Student: A glutamate on a strand, beside a patch of isoleucines, marks this site on Prp, a ribosomal processing cysteine protease from Eubacteriales.

The target sequence is MTQITELYRDNELIGFRVGGHANYSIPGRDIVCAAISALTINTINSIGELSDAEMEIQEGLNGNIQYCVVSKPDIITHTLLKAALIGYKNIAEQYPENVSIVERR

The starting nanobody is QVQLQESGGGLVQAGGSLRLSCAVSGIKLSYYYLYWYRQAPGKQRELVAIINQSGETKYADSAKGRFTISRDNTKNTVYLQMDNLKPEDTAVYYCNARILIQGYWGQGTQVTVSS

Backbone model:
Amino acid sequence: MTQITELYRDNELIGFRVGGHANYSIPGRDIVCAAISALTINTINSIGELSDAEMEIQEGLNGNIQYCVVSKPDIITHTLLKAALIGYKNIAEQYPENVSIVERR
Amino acid sequence: QVQLQESGGGLVQAGGSLRLSCAVSGIKLSYYYLYWYRQAPGKQRELVAIINQSGETKYADSAKGRFTISRDNTKNTVYLQMDNLKPEDTAVYYCNARILIQGYWGQGTQVTVSS
């Protein structure tokens, strides 16, 4: 099961941790992992191209990744992160046995 | 368009040094894992060095102690400093940038080490 954790600083969404990619033998996992990866990559690149935000990105084995805005959030980065959350939630709704979303405060 | 362009290759005597550069446009290099690979004639492409998004490095056994990968985020450029070069280091050297399933390759730069 892929777990998507919302990351907050001062009650503001600043990023995500995408983990649990190492869960094996789940049917349909490759399609769901590809969708999450594409959304994650687009979000990171969009923040980099459309904003001056500084990001901390940590990539582990098997497609595990954490990305966070470490600078002061602005409206562009906040909007792009909320768009990513909408996309993650839509994937989790369609694949509830493969994806869960966890809020971390 | 994302573009990776290697430079700094050439002919050098054994024991010498070279510094390879890979200039990158179209992406923020700091968001990507960065790799140097090399391919000698008739051999498969092999990993030489890695630098991750946090600046942590790893090296192939053949490169440890002699090669140093680094980057300059202000120039959007990754480097490979190669010291104490040996004839066995003769190859085309490629830079590669990757995040998750997305990756980009340069065209390569020739390094030739004479004995």

Tutor: Every structure and outcome we discuss is a computed prediction, with no assay behind it. Numbering runs sequentially along each chain, and changes always name nanobody residues. That glutamate is target E59, and it faces a helix carrying target I41, I44 and N45.

Student: Is I99->K bad news for predicted binding?

Tutor: Yes, very bad. In CDR3, I99 nestles against target I41, I44 and I65, and with lysine the complex cannot be placed reliably. Burying a charge among isoleucines is probably too costly. We keep the starting design as the current lead.

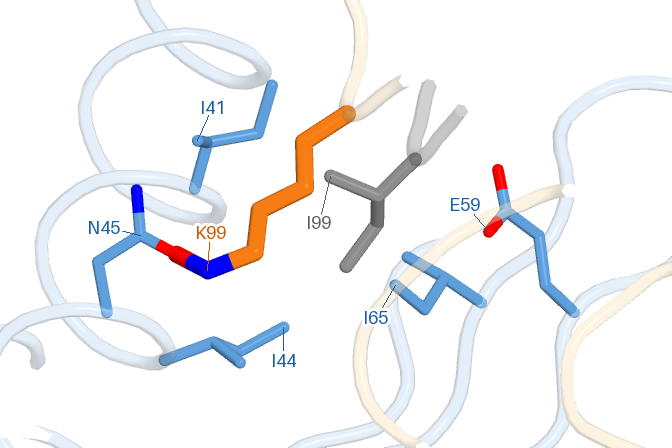
I99->K near target I41, I44 and I65, with the old side chain gray, the new one orange and target residues blue. Only one of the repeated predictions is pictured each time, with dashes for its possible hydrogen bonds; only those that persist from model to model count as bonds in the text.

Student: Will Q53->W let the nanobody engage more strongly in the model?

Tutor: No, far less strongly. Q53 in CDR2 rests on target I57 and hydrogen-bonds to target E59. Tryptophan leaves the binding mode uncertain, perhaps because its bulky ring cannot stand in for the amide.

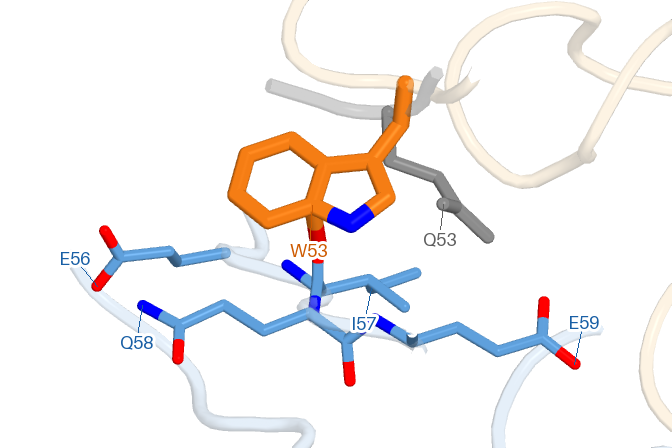
Q53->W beside target I57, Q58 and E59.

Student: Would I101->E count as maturing the predicted affinity?

Tutor: Yes, by a large margin. This CDR3 isoleucine only grazes target I41, whereas glutamate hydrogen-bonds to target S37. A polar partner seems to suit that serine better than a poorly buried hydrocarbon. This becomes the current lead.

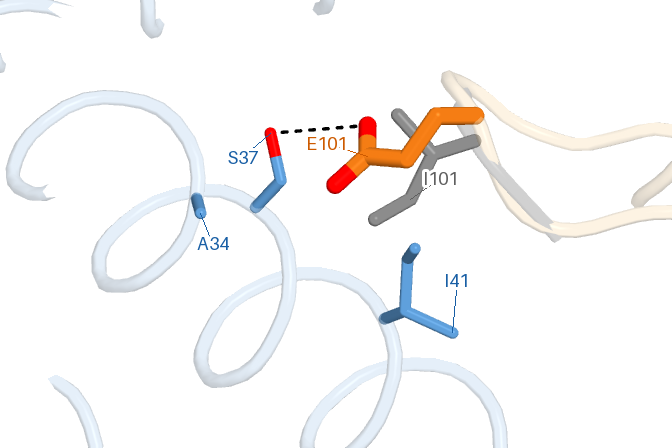
I101->E beside target S37 and I41.

Student: Summarise the expected effect of K28->Q + Y32->S + I99->K.

Tutor: Greatly reduced binding, with no dependable structure. In CDR1, K28 normally lies against target G48, and Y32 hydrogen-bonds to target N45. I99->K is damaging alone, so we learn little about the other two changes.

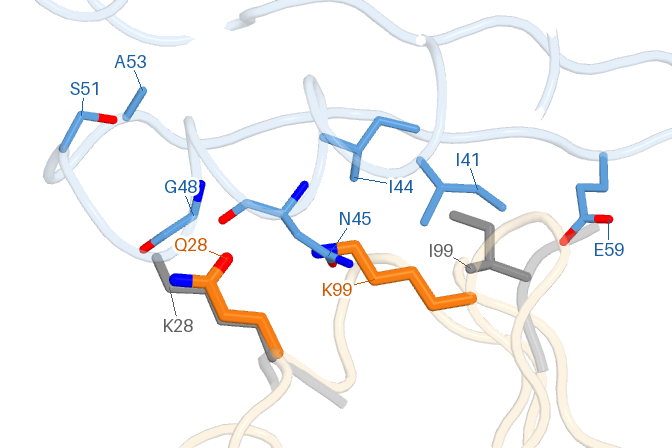
I99->K and K28->Q overlaid on the earlier pose, near target I41, I44 and G48.

Student: Is it correct that K28->R is predicted to outperform the current lead?

Tutor: No, they are on par. Arginine keeps the contact with target G48 and adds hydrogen bonds to the backbone of target G48, S51 and A53. Those bonds may merely replace bonds to water. Lysine stays.

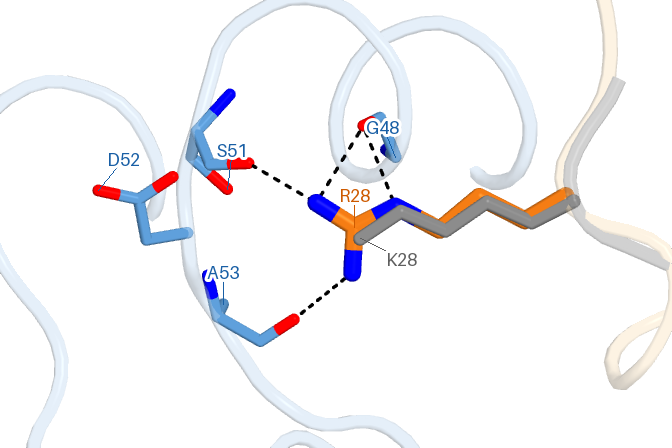
K28->R beside target G48, S51 and A53.

Student: Does K28->Y + L100->N spell trouble for modelled binding?

Tutor: Yes, serious trouble, and no clear arrangement emerges. L100 in CDR3 fits among target S37, T40, I41, G63 and I65, while its backbone hydrogen-bonds to target E59. Polar asparagine probably suits that pocket poorly, though the tyrosine may share the blame.

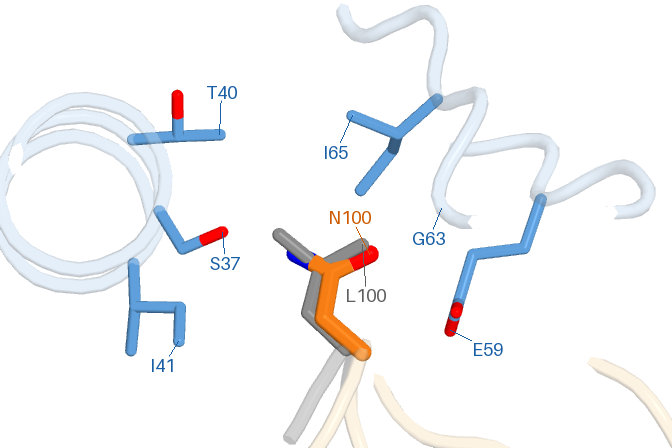
L100->N overlaid on the earlier pose, among target T40, I41 and I65.

Student: Is Y31->L + I99->L + L100->K expected to give a stronger grip?

Tutor: No, a much weaker one. Y31 in CDR1 covers target I44, G48, M55 and I57, and leucine loses G48. L99 loses target I65. K100 keeps most contacts and hydrogen-bonds to the backbone of target G63, but its charge in a largely nonpolar pocket is a plausible culprit.

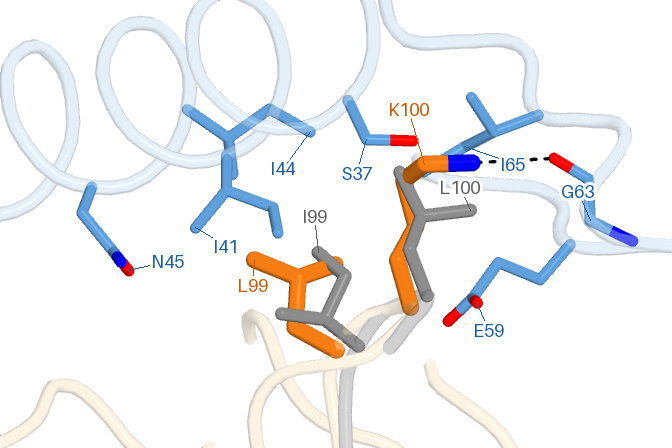
L100->K and I99->L near target I41, I44, G63 and I65.

Student: Does I99->V + L100->G + E101->D mature affinity, as computed?

Tutor: No, it erodes it severely, leaving no trustworthy fit. Three neighbouring side chains shrink at once, which probably underfills the isoleucine patch and shortens the reach to target S37.

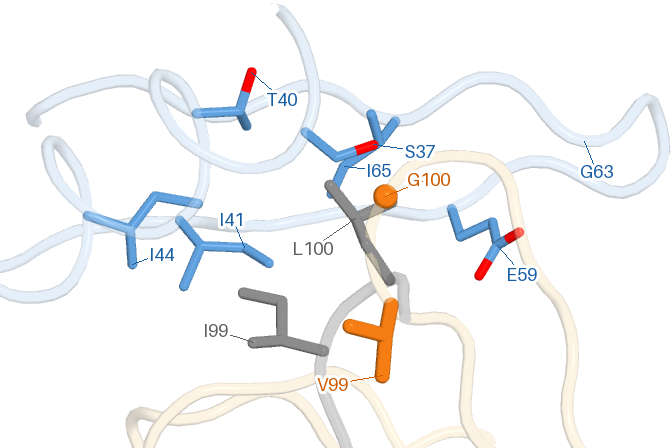
L100->G and I99->V near target T40, I41, I44 and I65.

Student: What is the predicted consequence of Y31->N + R98->Q?

Tutor: Essentially unaltered binding, so the current lead stays. N31 retains target I44 and I57 but loses G48 and M55, and CDR3 position 98 only brushes target E59 either way. Nanobody K28 trades its contact with target G48 for a backbone bond at target A53. The ring at 31 appears dispensable in this combination.

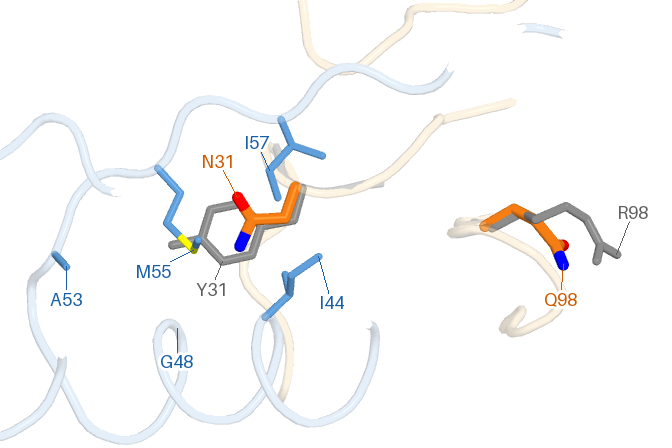
Y31->N and R98->Q, with target I44, G48, M55 and I57.

Student: Does Y31->F + L100->Y beat the current lead in the predictions?

Tutor: No, it falls far short. F31 keeps tyrosine's contacts, and Y100 keeps leucine's while bonding to the backbone of target G63. Nanobody I27 and K28 even gain polar contacts, including a salt bridge from K28 to target E54. But I99 loses target I41, hinting that the larger ring at 100 disturbs the packing next door.

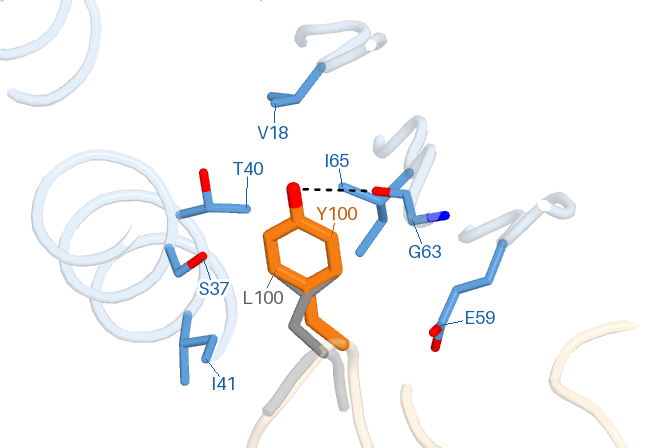
L100->Y among target T40, I41, G63 and I65.

Student: Is Q102->N bad news in the model?

Tutor: Yes, predicted binding is plainly weaker. Both CDR3 residues touch target I41, and nanobody K28 and Y31 gain bonds to the backbone of target A53, so the contacts don't explain the drop. Glutamine reaches target N45 in the starting design, so its length may matter.

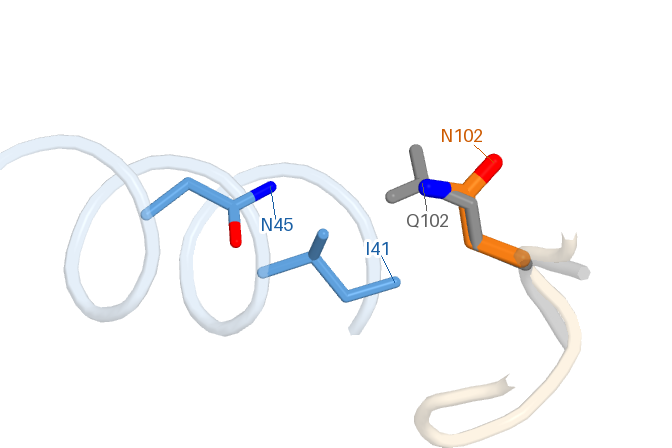
Q102->N beside target I41 and N45.

Student: Will T57->I + I99->L strengthen the modelled interaction?

Tutor: Yes, clearly, and both changes enter the current lead. Nanobody position 57, in CDR2, has no consistent target contact before or after. L99 keeps target I41 and I44 but gives up I65. The contacts leave the gain unexplained, though leucine evidently can serve at 99.

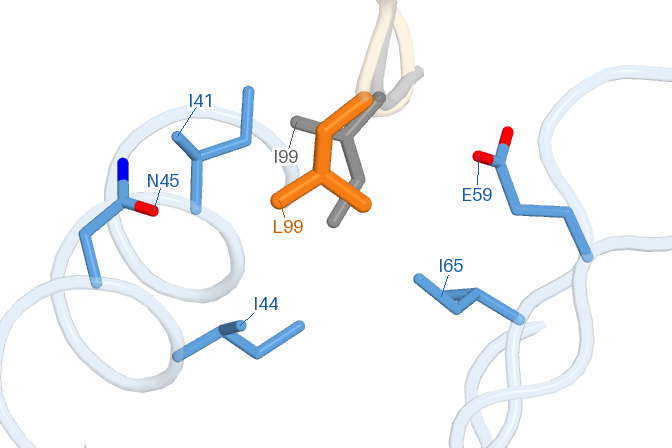
I99->L near target I41, I44 and I65.

Student: Would Y31->F + G55->D be affinity-maturing, by prediction?

Tutor: No, affinity stays flat, and neither change is kept. F31 covers the same target residues, suggesting the hydroxyl adds little. Nanobody position 55, in CDR2, makes no lasting contact either way, while K28 gains a bond to the backbone of target G48.

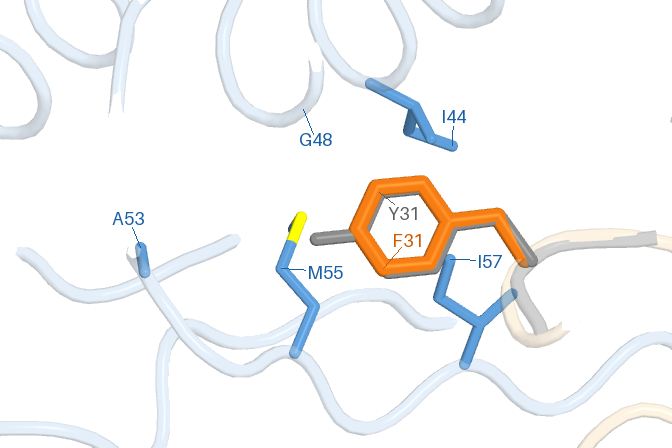
Y31->F against target I44, G48, M55 and I57.

Student: Sum up the computed effect of Y32->F + R98->G.

Tutor: Sharply reduced binding, with the docking left in doubt. Phenylalanine lacks the hydroxyl that Y32 can offer target N45. R98 hardly meets the target, but glycine could loosen CDR3, so either change may be responsible.

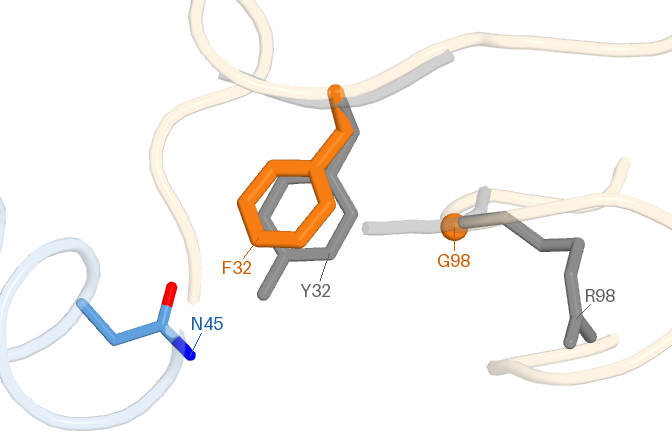
Y32->F and R98->G overlaid on the earlier pose, with target N45.

Student: Is Q53->N predicted to outperform the current lead?

Tutor: No, it underperforms badly. Asparagine still touches target I57 but loses the hydrogen bond to target E59, probably because it is one carbon shorter. Nanobody L100 also loses target S37, and a new bond from K28 to the backbone of target A53 does not compensate.

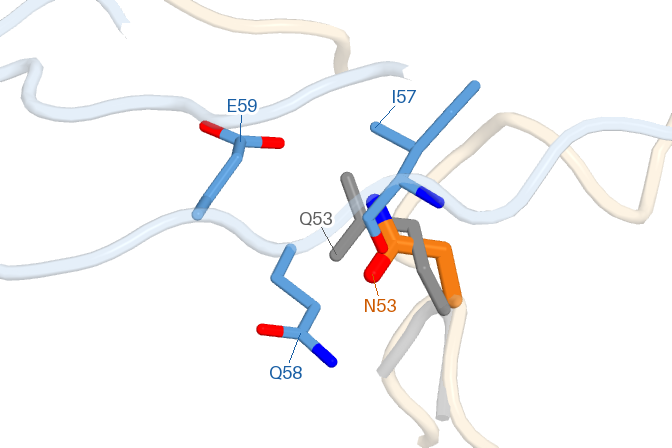
Q53->N beside target I57 and E59.

Student: Is Y32->W + S54->I + L99->F bad news for expected binding?

Tutor: Yes, very, and the model finds no convincing placement. Larger rings may upset the bond from position 32 to target N45, or crowd target I41 and I44 at 99. S54 in CDR2 only skims target I57 and Q58, but its replacement cannot be ruled out as a cause.

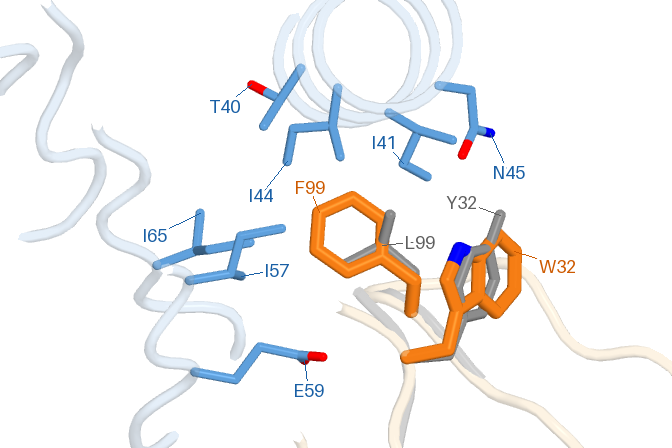
L99->F and Y32->W overlaid on the earlier pose, near target I41, I44 and N45.

Student: Will L29->A + Y31->F + Y33->I give stronger predicted engagement?

Tutor: Yes, plainly stronger, and all three CDR1 changes are kept. Position 29 has no stable target contact, F31 preserves tyrosine's contacts, and I33 leans on target E59 as Y33 does. Nanobody L100 stops packing against that glutamate but keeps its backbone bond. These contacts reveal no cause, and no single change can take the credit.

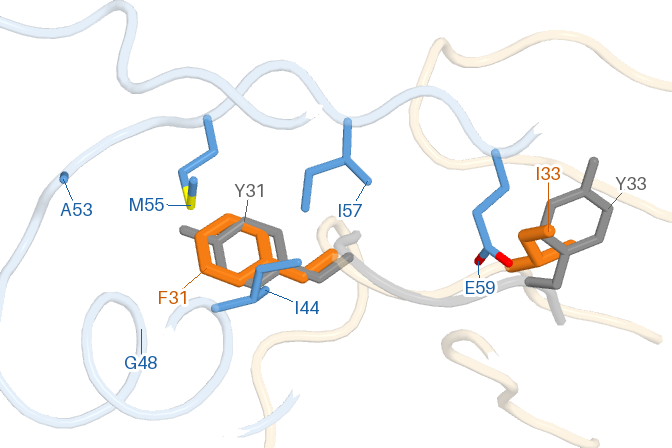
Y31->F and Y33->I near target I44, M55, I57 and E59.

Student: Which design comes out best overall?

Tutor: The one from that round, carrying L29->A + Y31->F + Y33->I + T57->I + I99->L + I101->E. Its interface is modelled with confidence, and it is predicted to bind far better than the start.

Its sequence is QVQLQESGGGLVQAGGSLRLSCAVSGIKASFYILYWYRQAPGKQRELVAIINQSGEIKYADSAKGRFTISRDNTKNTVYLQMDNLKPEDTAVYYCNARLLEQGYWGQGTQVTVSS

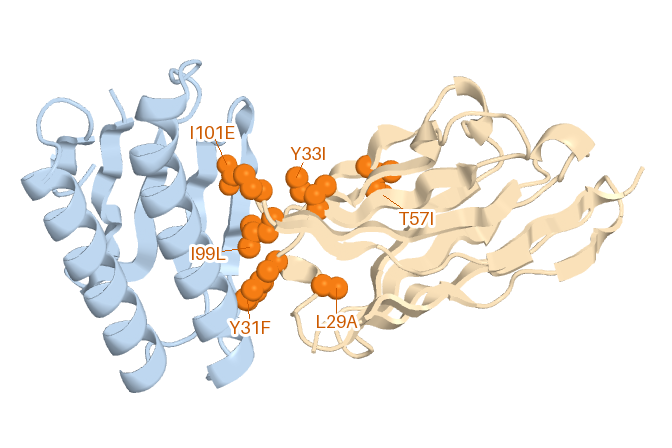
The final complex, with the target pale blue, the nanobody pale orange and side chains that differ from the start as orange spheres.

Student: So what does this target want from a binder?

Tutor: The predictions favor an aliphatic core: leucine or isoleucine at nanobody position 99 against target I41 and I44, and leucine at 100 in the pocket by target T40 and I65. Around it they favor polar side chains with enough reach: Q53 to target E59, E101 to target S37, and Y32 and Q102 to target N45. The support for Q53, E101 and Q102 is firmest, since each is tested alone. Positions 28 and 31 are more forgiving, and isoleucine can serve at 33.

They argue against lysine at 99 and against shortening either glutamine or putting tryptophan at 53. From combined changes, they also caution against rings at 99 and any departure from L100 or Y32. Extra hydrogen bonds around target G48 and A53 bring no predicted reward on their own.